# Antibody changes against a Rubrobacter PucR family regulator

The binder covers a largely helical surface of a PucR family transcriptional regulator from Rubrobacter. Aromatic and aliphatic side chains mingle here with basic residues, beside a loop carrying two aspartates. The binder is an antibody Fv.

Target sequence: MSPEPQDLDRLLGDLGGSEVLDGFAALISPLERYDREHNSDLAKTLRVYFESNANASEAAQRLYLHRNSLNYRLLRVQSITGLDLGDPKAKLALQLGLLRATERDRANEPQHPQQVAGNGDRNSQG

Starting design: VH: QVQLKQSDAELVKPGASVKISCKASGYTDRFFSLHWVKQKPEQGLDWIGYINLGTGVTKYNEKFKDKVTLTADKSSSTASMHLNSLTSEDSAVYFCKRFKDLVDYWGQGTTLTVSS VL: DILMTQSHKFMSTSVGDRVSITCKASQDAADFLAWYQQKPGRSPKVLIYSFDKLDTGVPDRFTGSGSGTDFTLTISNVQSEDLTDYFCQQRKFFTMTFGVGTKLELK

Here is the predicted structure of the unmutated complex.
């Protein structure tokens, strides 16, 4: 497996790890909060929508949703974020926010439990 | 506390131009749309347009497109509405408002009186 | 654009009564509907968002109902401070549109 210097996924991953994008991640936080409070998938929906080249029919297909359900979710995203998905700068800002949020979630994944060998110390770091 | 503070009432002559400002304070997030709304006495609310403070993007109600220009100063979190060629039909209370996180915030209103 | 129609410009009631103010959208607004109260000389104040959700600090005598194209604001046990103007607003599109308002006044 030979990584290319121009591997787009690697470059985007490196960018998503940068703290300079924290301000953009703040645009996604309201969606993440809404999703937790309502057990919904608006942030994922928005991510799949952008990955589908902003094609609502393709995004609905990938999410196994009826097109009307996808359209409703996108309207809810606009209502929650206050951003117009028809605004090119707003779309870019949301994509950068999603990129940052994805890398934050990867960095916070639980570590494999360490084996305790005679030292009853609990690792409680959160 | 989130606040939208508008500039003081204006008394102007027909044909003049005026600028009404709206300053957002108490926020850490500057990526929001600020809307402008016109209300004449005993009439409903007319949406004028919006400006996004983060992107500078504007959208206008066609009714106001030739009357109004919206601008924003990101550093001071201030949006301004410029009205040109004033007539008595422009006399109204003008509100700025913000919508984010399902929460609605309104400025206190700016009364514009165009007097012959 | 979604046109918002409030068929009654004025409605008469008494303190303690129940009154219902209606709003009709020209096309499906789903649940993207808000209700506002406005007292003379003041800015509008949101009462209800997402068609039936009370805003913080709004008394529970205010309720929202309906969906799609037909929406209702109901005020139970009307108080004297409720005798003022009420507007509906669609929030489905950024091109905001409002009903012309309904003034609630003493019978």

The prefixes H: and L: mark heavy- and light-chain residues, numbered sequentially along each chain; unprefixed residues belong to the target. Structures and binding changes alike come from a model's prediction of each variant's interface, not from measurement. Each variant is compared with the parent, the best design so far.

## H:T55S, H:F99E and H:L102I

In the starting design, H:Thr55 rests against Lys89, H:Phe99 lies on Ser79, and H:Leu102 grazes Ser79 and Ile80. Changing all three is computed to be strongly unfavorable. The model cannot place this variant reliably. Trading an aromatic ring for a charge may be costly, but the changes cannot be separated.

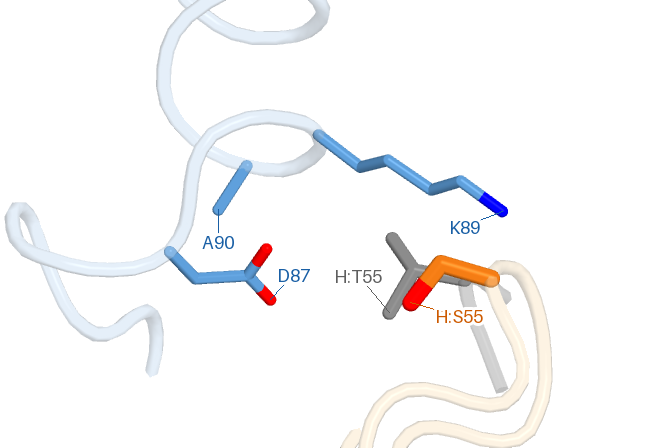
H:T55S overlaid on the parent's pose near Asp87, Lys89 and Ala90, with the old side chain gray, the new one orange and target residues blue. Each close-up shows one of several predicted models, with close polar atoms joined by dashes; some don't hold up in repeat predictions, and the text doesn't count them.

## H:F31E, L:S50E and L:K92F

H:Phe31 packs against Phe24 and Leu27, L:Ser50 hydrogen-bonds to Arg76, and L:Lys92 leans on Leu75. Replacing them together is computed to be highly unfavorable, and no dependable pose emerges. A glutamate facing two hydrophobic residues is one plausible cause.

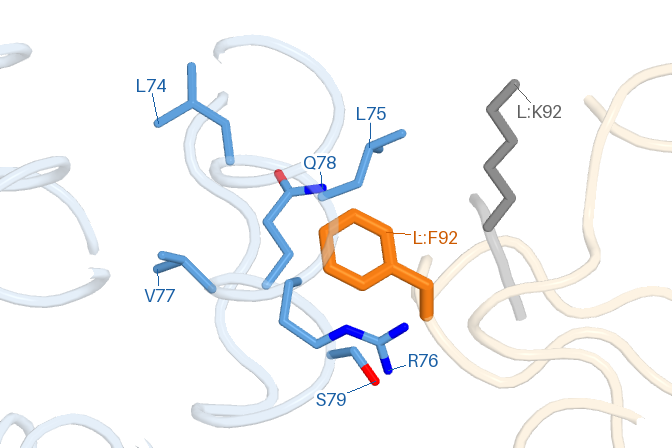
L:K92F overlaid on the parent's pose beside the stretch from Leu74 to Ser79.

## H:N52F

H:Asn52, in CDR-H2, only brushes Leu83. Phenylalanine here is computed to be neutral. The ring packs against Leu83, but H:Val57 loses touch with Asp87, so gain and loss may cancel.

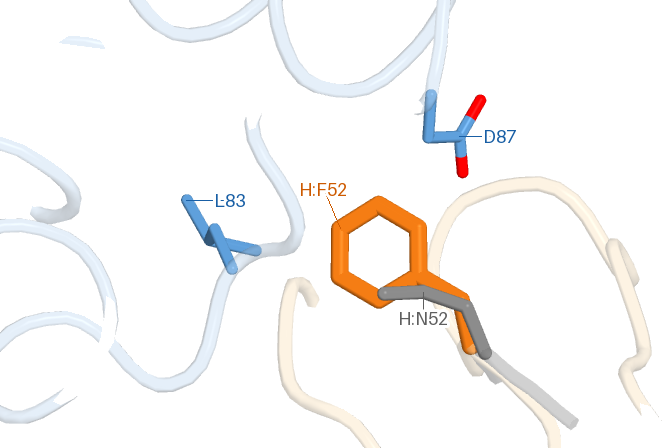
H:N52F with Leu83 and Asp87.

## H:F99Y and L:K92E

This variant adds a hydroxyl to H:Phe99, which lies on Ser79, and reverses the charge of L:Lys92, next to Leu75. The pair is computed to be very unfavorable. Without a trustworthy pose, contacts cannot explain why.

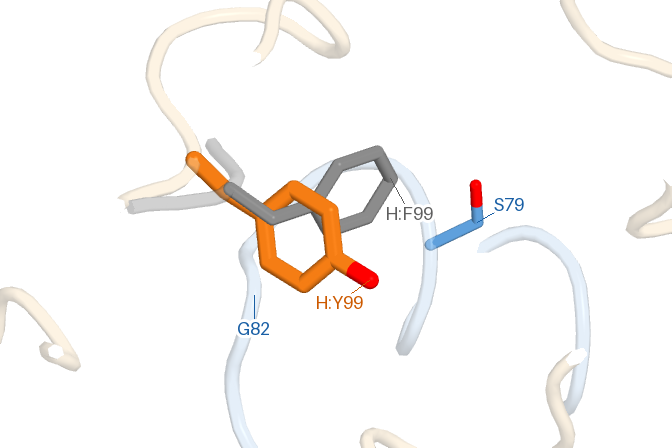
H:F99Y overlaid on the parent's pose near Ser79 and Gly82.

## H:Y50F and H:F99I

H:Tyr50 loses its hydroxyl and H:Phe99 its ring; in the parent, the first hydrogen-bonds to Asp84 and the second meets Ser79. Again the result is computed to be strongly unfavorable, with an uncertain pose. Three different replacements of H:Phe99 have now accompanied large losses, which suggests that the ring matters, although none was made alone.

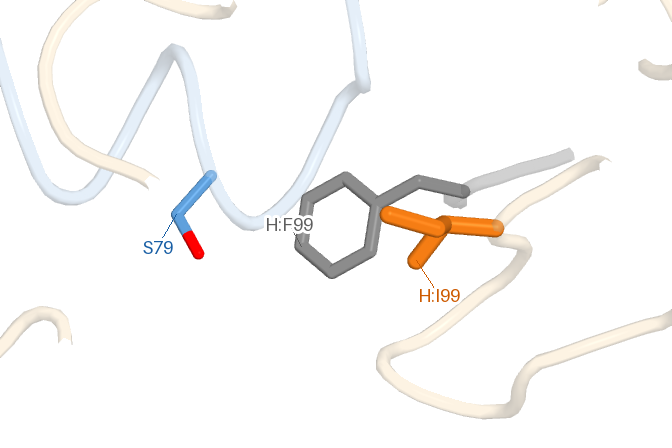
H:F99I overlaid on the parent's pose beside Ser79.

## H:V57K

H:Val57 sits against Asp87 in the target's loop. A change to lysine is computed to make little difference. It keeps that contact and hydrogen-bonds to the Gly86 backbone, a gain perhaps offset by the cost of ordering a flexible side chain.

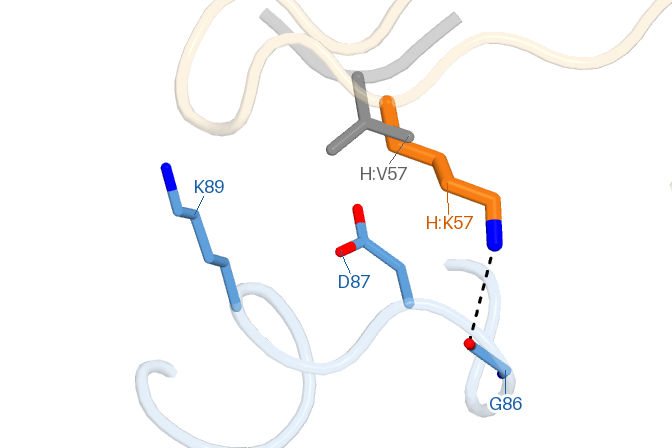
H:V57K with Gly86, Asp87 and Lys89.

## H:T55Y and L:S50R

Larger residues replace H:Thr55, which touches Lys89, and L:Ser50, which bonds to Arg76. This combination is computed to be sharply unfavorable, leaving the binder's placement unresolved. Arginine may repel Arg76, or tyrosine may crowd its site. The starting design remains the parent.

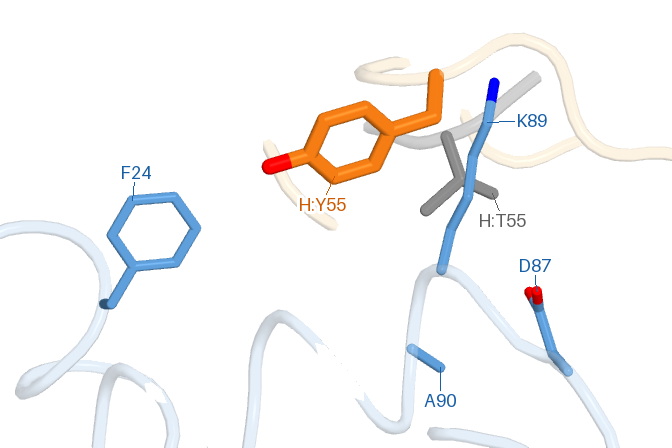
H:T55Y overlaid on the parent's pose near Phe24, Asp87, Lys89 and Ala90.

## H:G54F and L:A30Y

Neither H:Gly54 nor L:Ala30 makes a lasting contact with the target. Giving both an aromatic side chain is computed to be favorable, and this variant becomes the parent. L:Tyr30 packs against Tyr72 and Leu75, while H:Phe54 has no consistent partner. Covering more hydrophobic surface is a likely benefit, though neither change was tested separately.

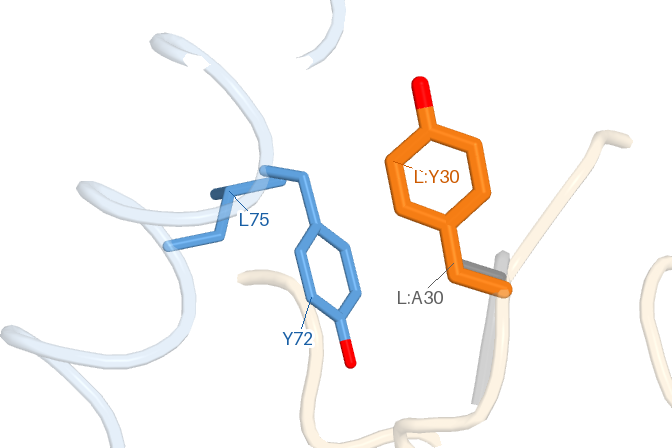
L:A30Y with Tyr72 and Leu75.

## L:D31E

L:Asp31 packs against Tyr72, hydrogen-bonds to it and forms a salt bridge with Arg76. Lengthening it by one carbon is computed to be strongly unfavorable. Glutamate makes all the same contacts, so they do not explain the loss. The shorter acid may simply fit with less strain.

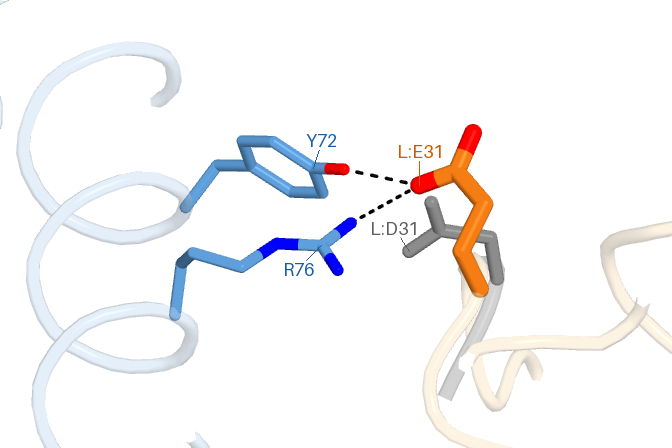
L:D31E with Tyr72 and Arg76.

## H:T55I

H:Thr55 still rests on Lys89. Isoleucine, also branched but wholly nonpolar, is computed to be favorable and is carried forward. It packs against Ala93, and nearby contacts shift: H:Phe31 reaches Ala26, H:Asn52 meets Leu83 and H:Phe54 meets Gly23, while H:Tyr50 loses its bond to Asp84. A moderately sized hydrophobic side chain seems to seat the heavy chain better.

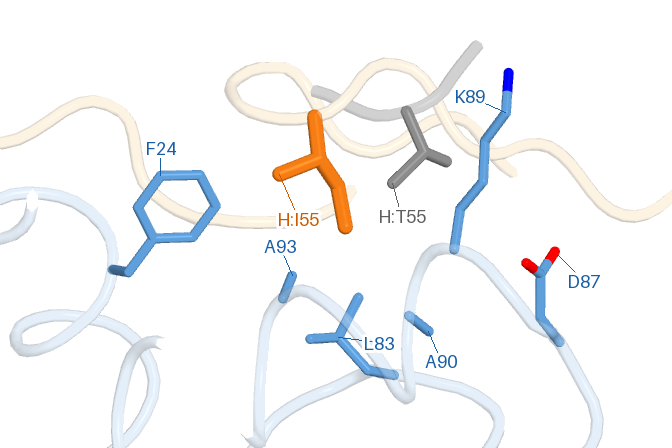
H:T55I among Phe24, Leu83, Asp87, Lys89, Ala90 and Ala93.

## H:F31H

H:Phe31 now lies over Gly23 and Ala26. The change to histidine is computed to be favorable, giving a new parent. Both contacts persist, and H:Leu102 gains one with Tyr34. Small target residues leave the helix backbone accessible, which may suit a compact ring able to hydrogen-bond.

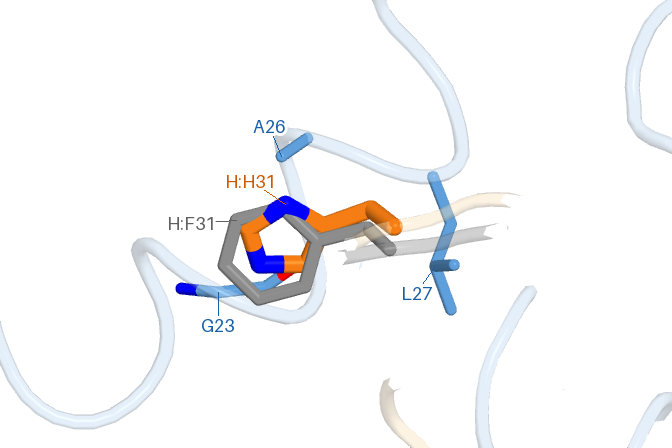
H:F31H with Gly23, Ala26 and Leu27.

## L:S50E

In this parent, L:Ser50 only skims Arg76. Glutamate alone is computed to be neutral, and is not kept. It packs against Arg76 and forms a salt bridge, which may merely repay the cost of shedding water. Its tolerance here suggests that the other changes drove the earlier loss involving L:S50E, although the parent differs.

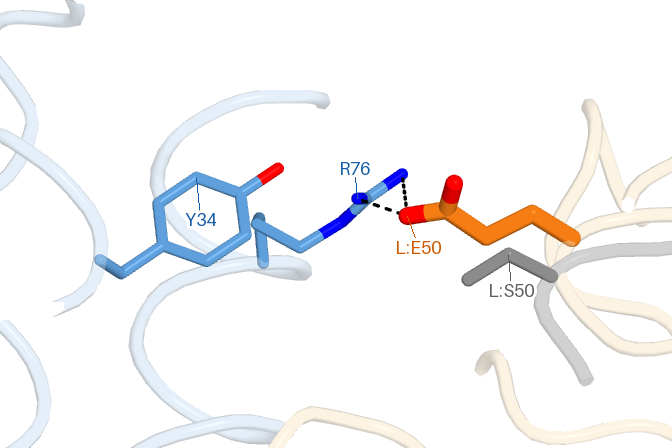
L:S50E with Tyr34 and Arg76.

## H:L102M, L:R91H and L:F94L

H:Leu102 touches Tyr34, L:Arg91 has no stable partner, and L:Phe94 lies across Gln78, Gly82, Leu83 and Asp84. Together, the changes are computed to be favorable, and all three enter the parent. L:His91 hydrogen-bonds to Ser79, L:Leu94 keeps the old ring's partners, and H:Met102 just grazes Arg76. L:Phe32 also packs against Ser79, and L:Phe93 against Leu75. The light chain may sit more snugly, but no single change can claim the gain.

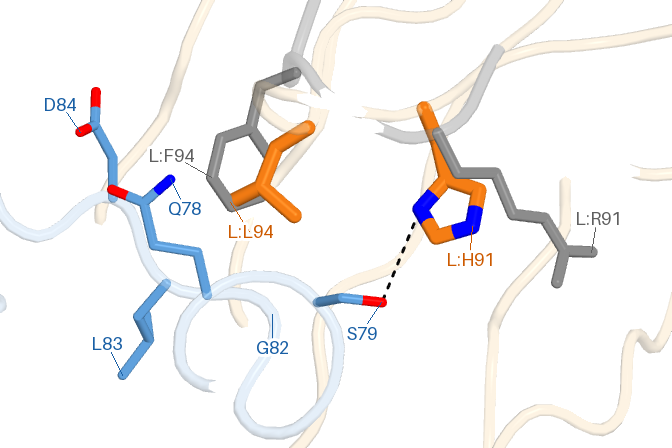
L:F94L and L:R91H with Gln78, Ser79, Gly82, Leu83 and Asp84.

## H:I55L and L:D31F

H:Ile55 contacts Leu83 and Ala93, while L:Asp31 holds Tyr72 and Arg76. Replacing both is computed to be unfavorable. H:Leu55 adds contacts with Phe24 and Leu27, and H:His31 reaches Leu27, but H:Val57 leaves Asp87. L:Phe31 touches Tyr72 without the hydrogen bond or the Arg76 salt bridge, and L:Phe32 loses Tyr72. The missing polar bonds may outweigh the added packing.

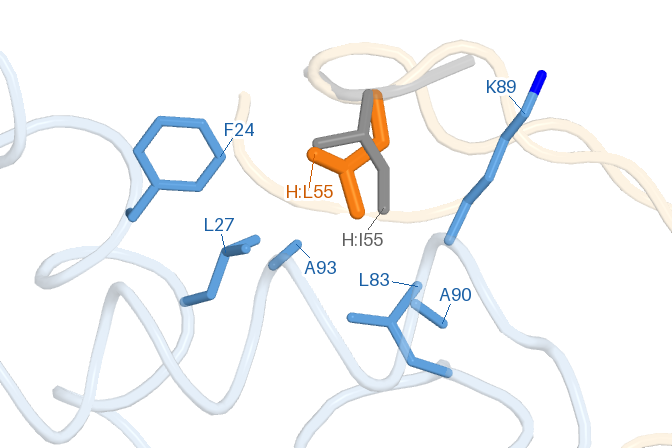
H:I55L among Phe24, Leu27, Leu83, Lys89, Ala90 and Ala93.

## The resulting design

The best design carries H:F31H, H:G54F, H:T55I, H:L102M, L:A30Y, L:R91H and L:F94L. Its interface is confidently modelled and is computed to be far more favorable than the starting one.

Final design: VH: QVQLKQSDAELVKPGASVKISCKASGYTDRHFSLHWVKQKPEQGLDWIGYINLFIGVTKYNEKFKDKVTLTADKSSSTASMHLNSLTSEDSAVYFCKRFKDMVDYWGQGTTLTVSS VL: DILMTQSHKFMSTSVGDRVSITCKASQDAYDFLAWYQQKPGRSPKVLIYSFDKLDTGVPDRFTGSGSGTDFTLTISNVQSEDLTDYFCQQHKFLTMTFGVGTKLELK

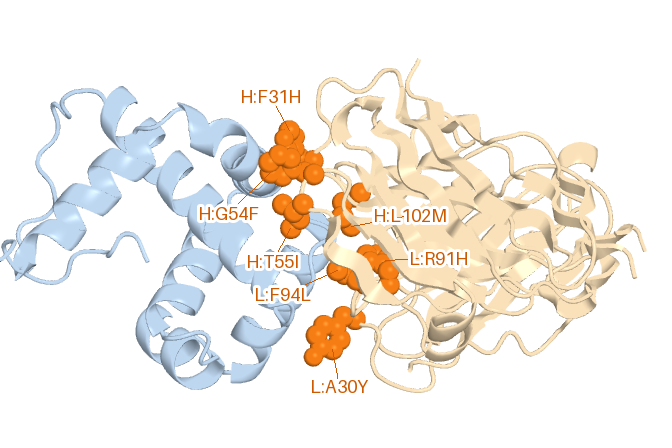
The final complex, with the target pale blue, the binder pale orange and the changed side chains as orange spheres.

## What the target wants

On the light chain, the predictions favor aromatic cover for Tyr72 and Leu75, supplied by L:Tyr30 and L:Phe32, with L:Phe93 also on Leu75. They favor a short acid, L:Asp31, linking Tyr72 and Arg76. The best design also offers Ser79 a hydrogen bond from L:His91 and lays nonpolar L:Leu94 against the loop.

On the heavy chain, they favor a small polar ring, H:His31, which in the final model bonds to the Gly23 backbone, and branched H:Ile55 against Leu83 and Ala93. H:Phe54 covers Phe24 and Leu27. H:Asp101 pairs with Arg33 and H:Lys59 with Asp84, while H:Ser33 and H:Tyr50 bond to the loop's backbone.

The predictions argue against lengthening L:Asp31 or removing its charge. More tentatively, since those changes never came alone, they discourage replacing H:Phe99 or L:Lys92. Extra contacts from H:N52F, H:V57K or L:S50E bring no predicted gain.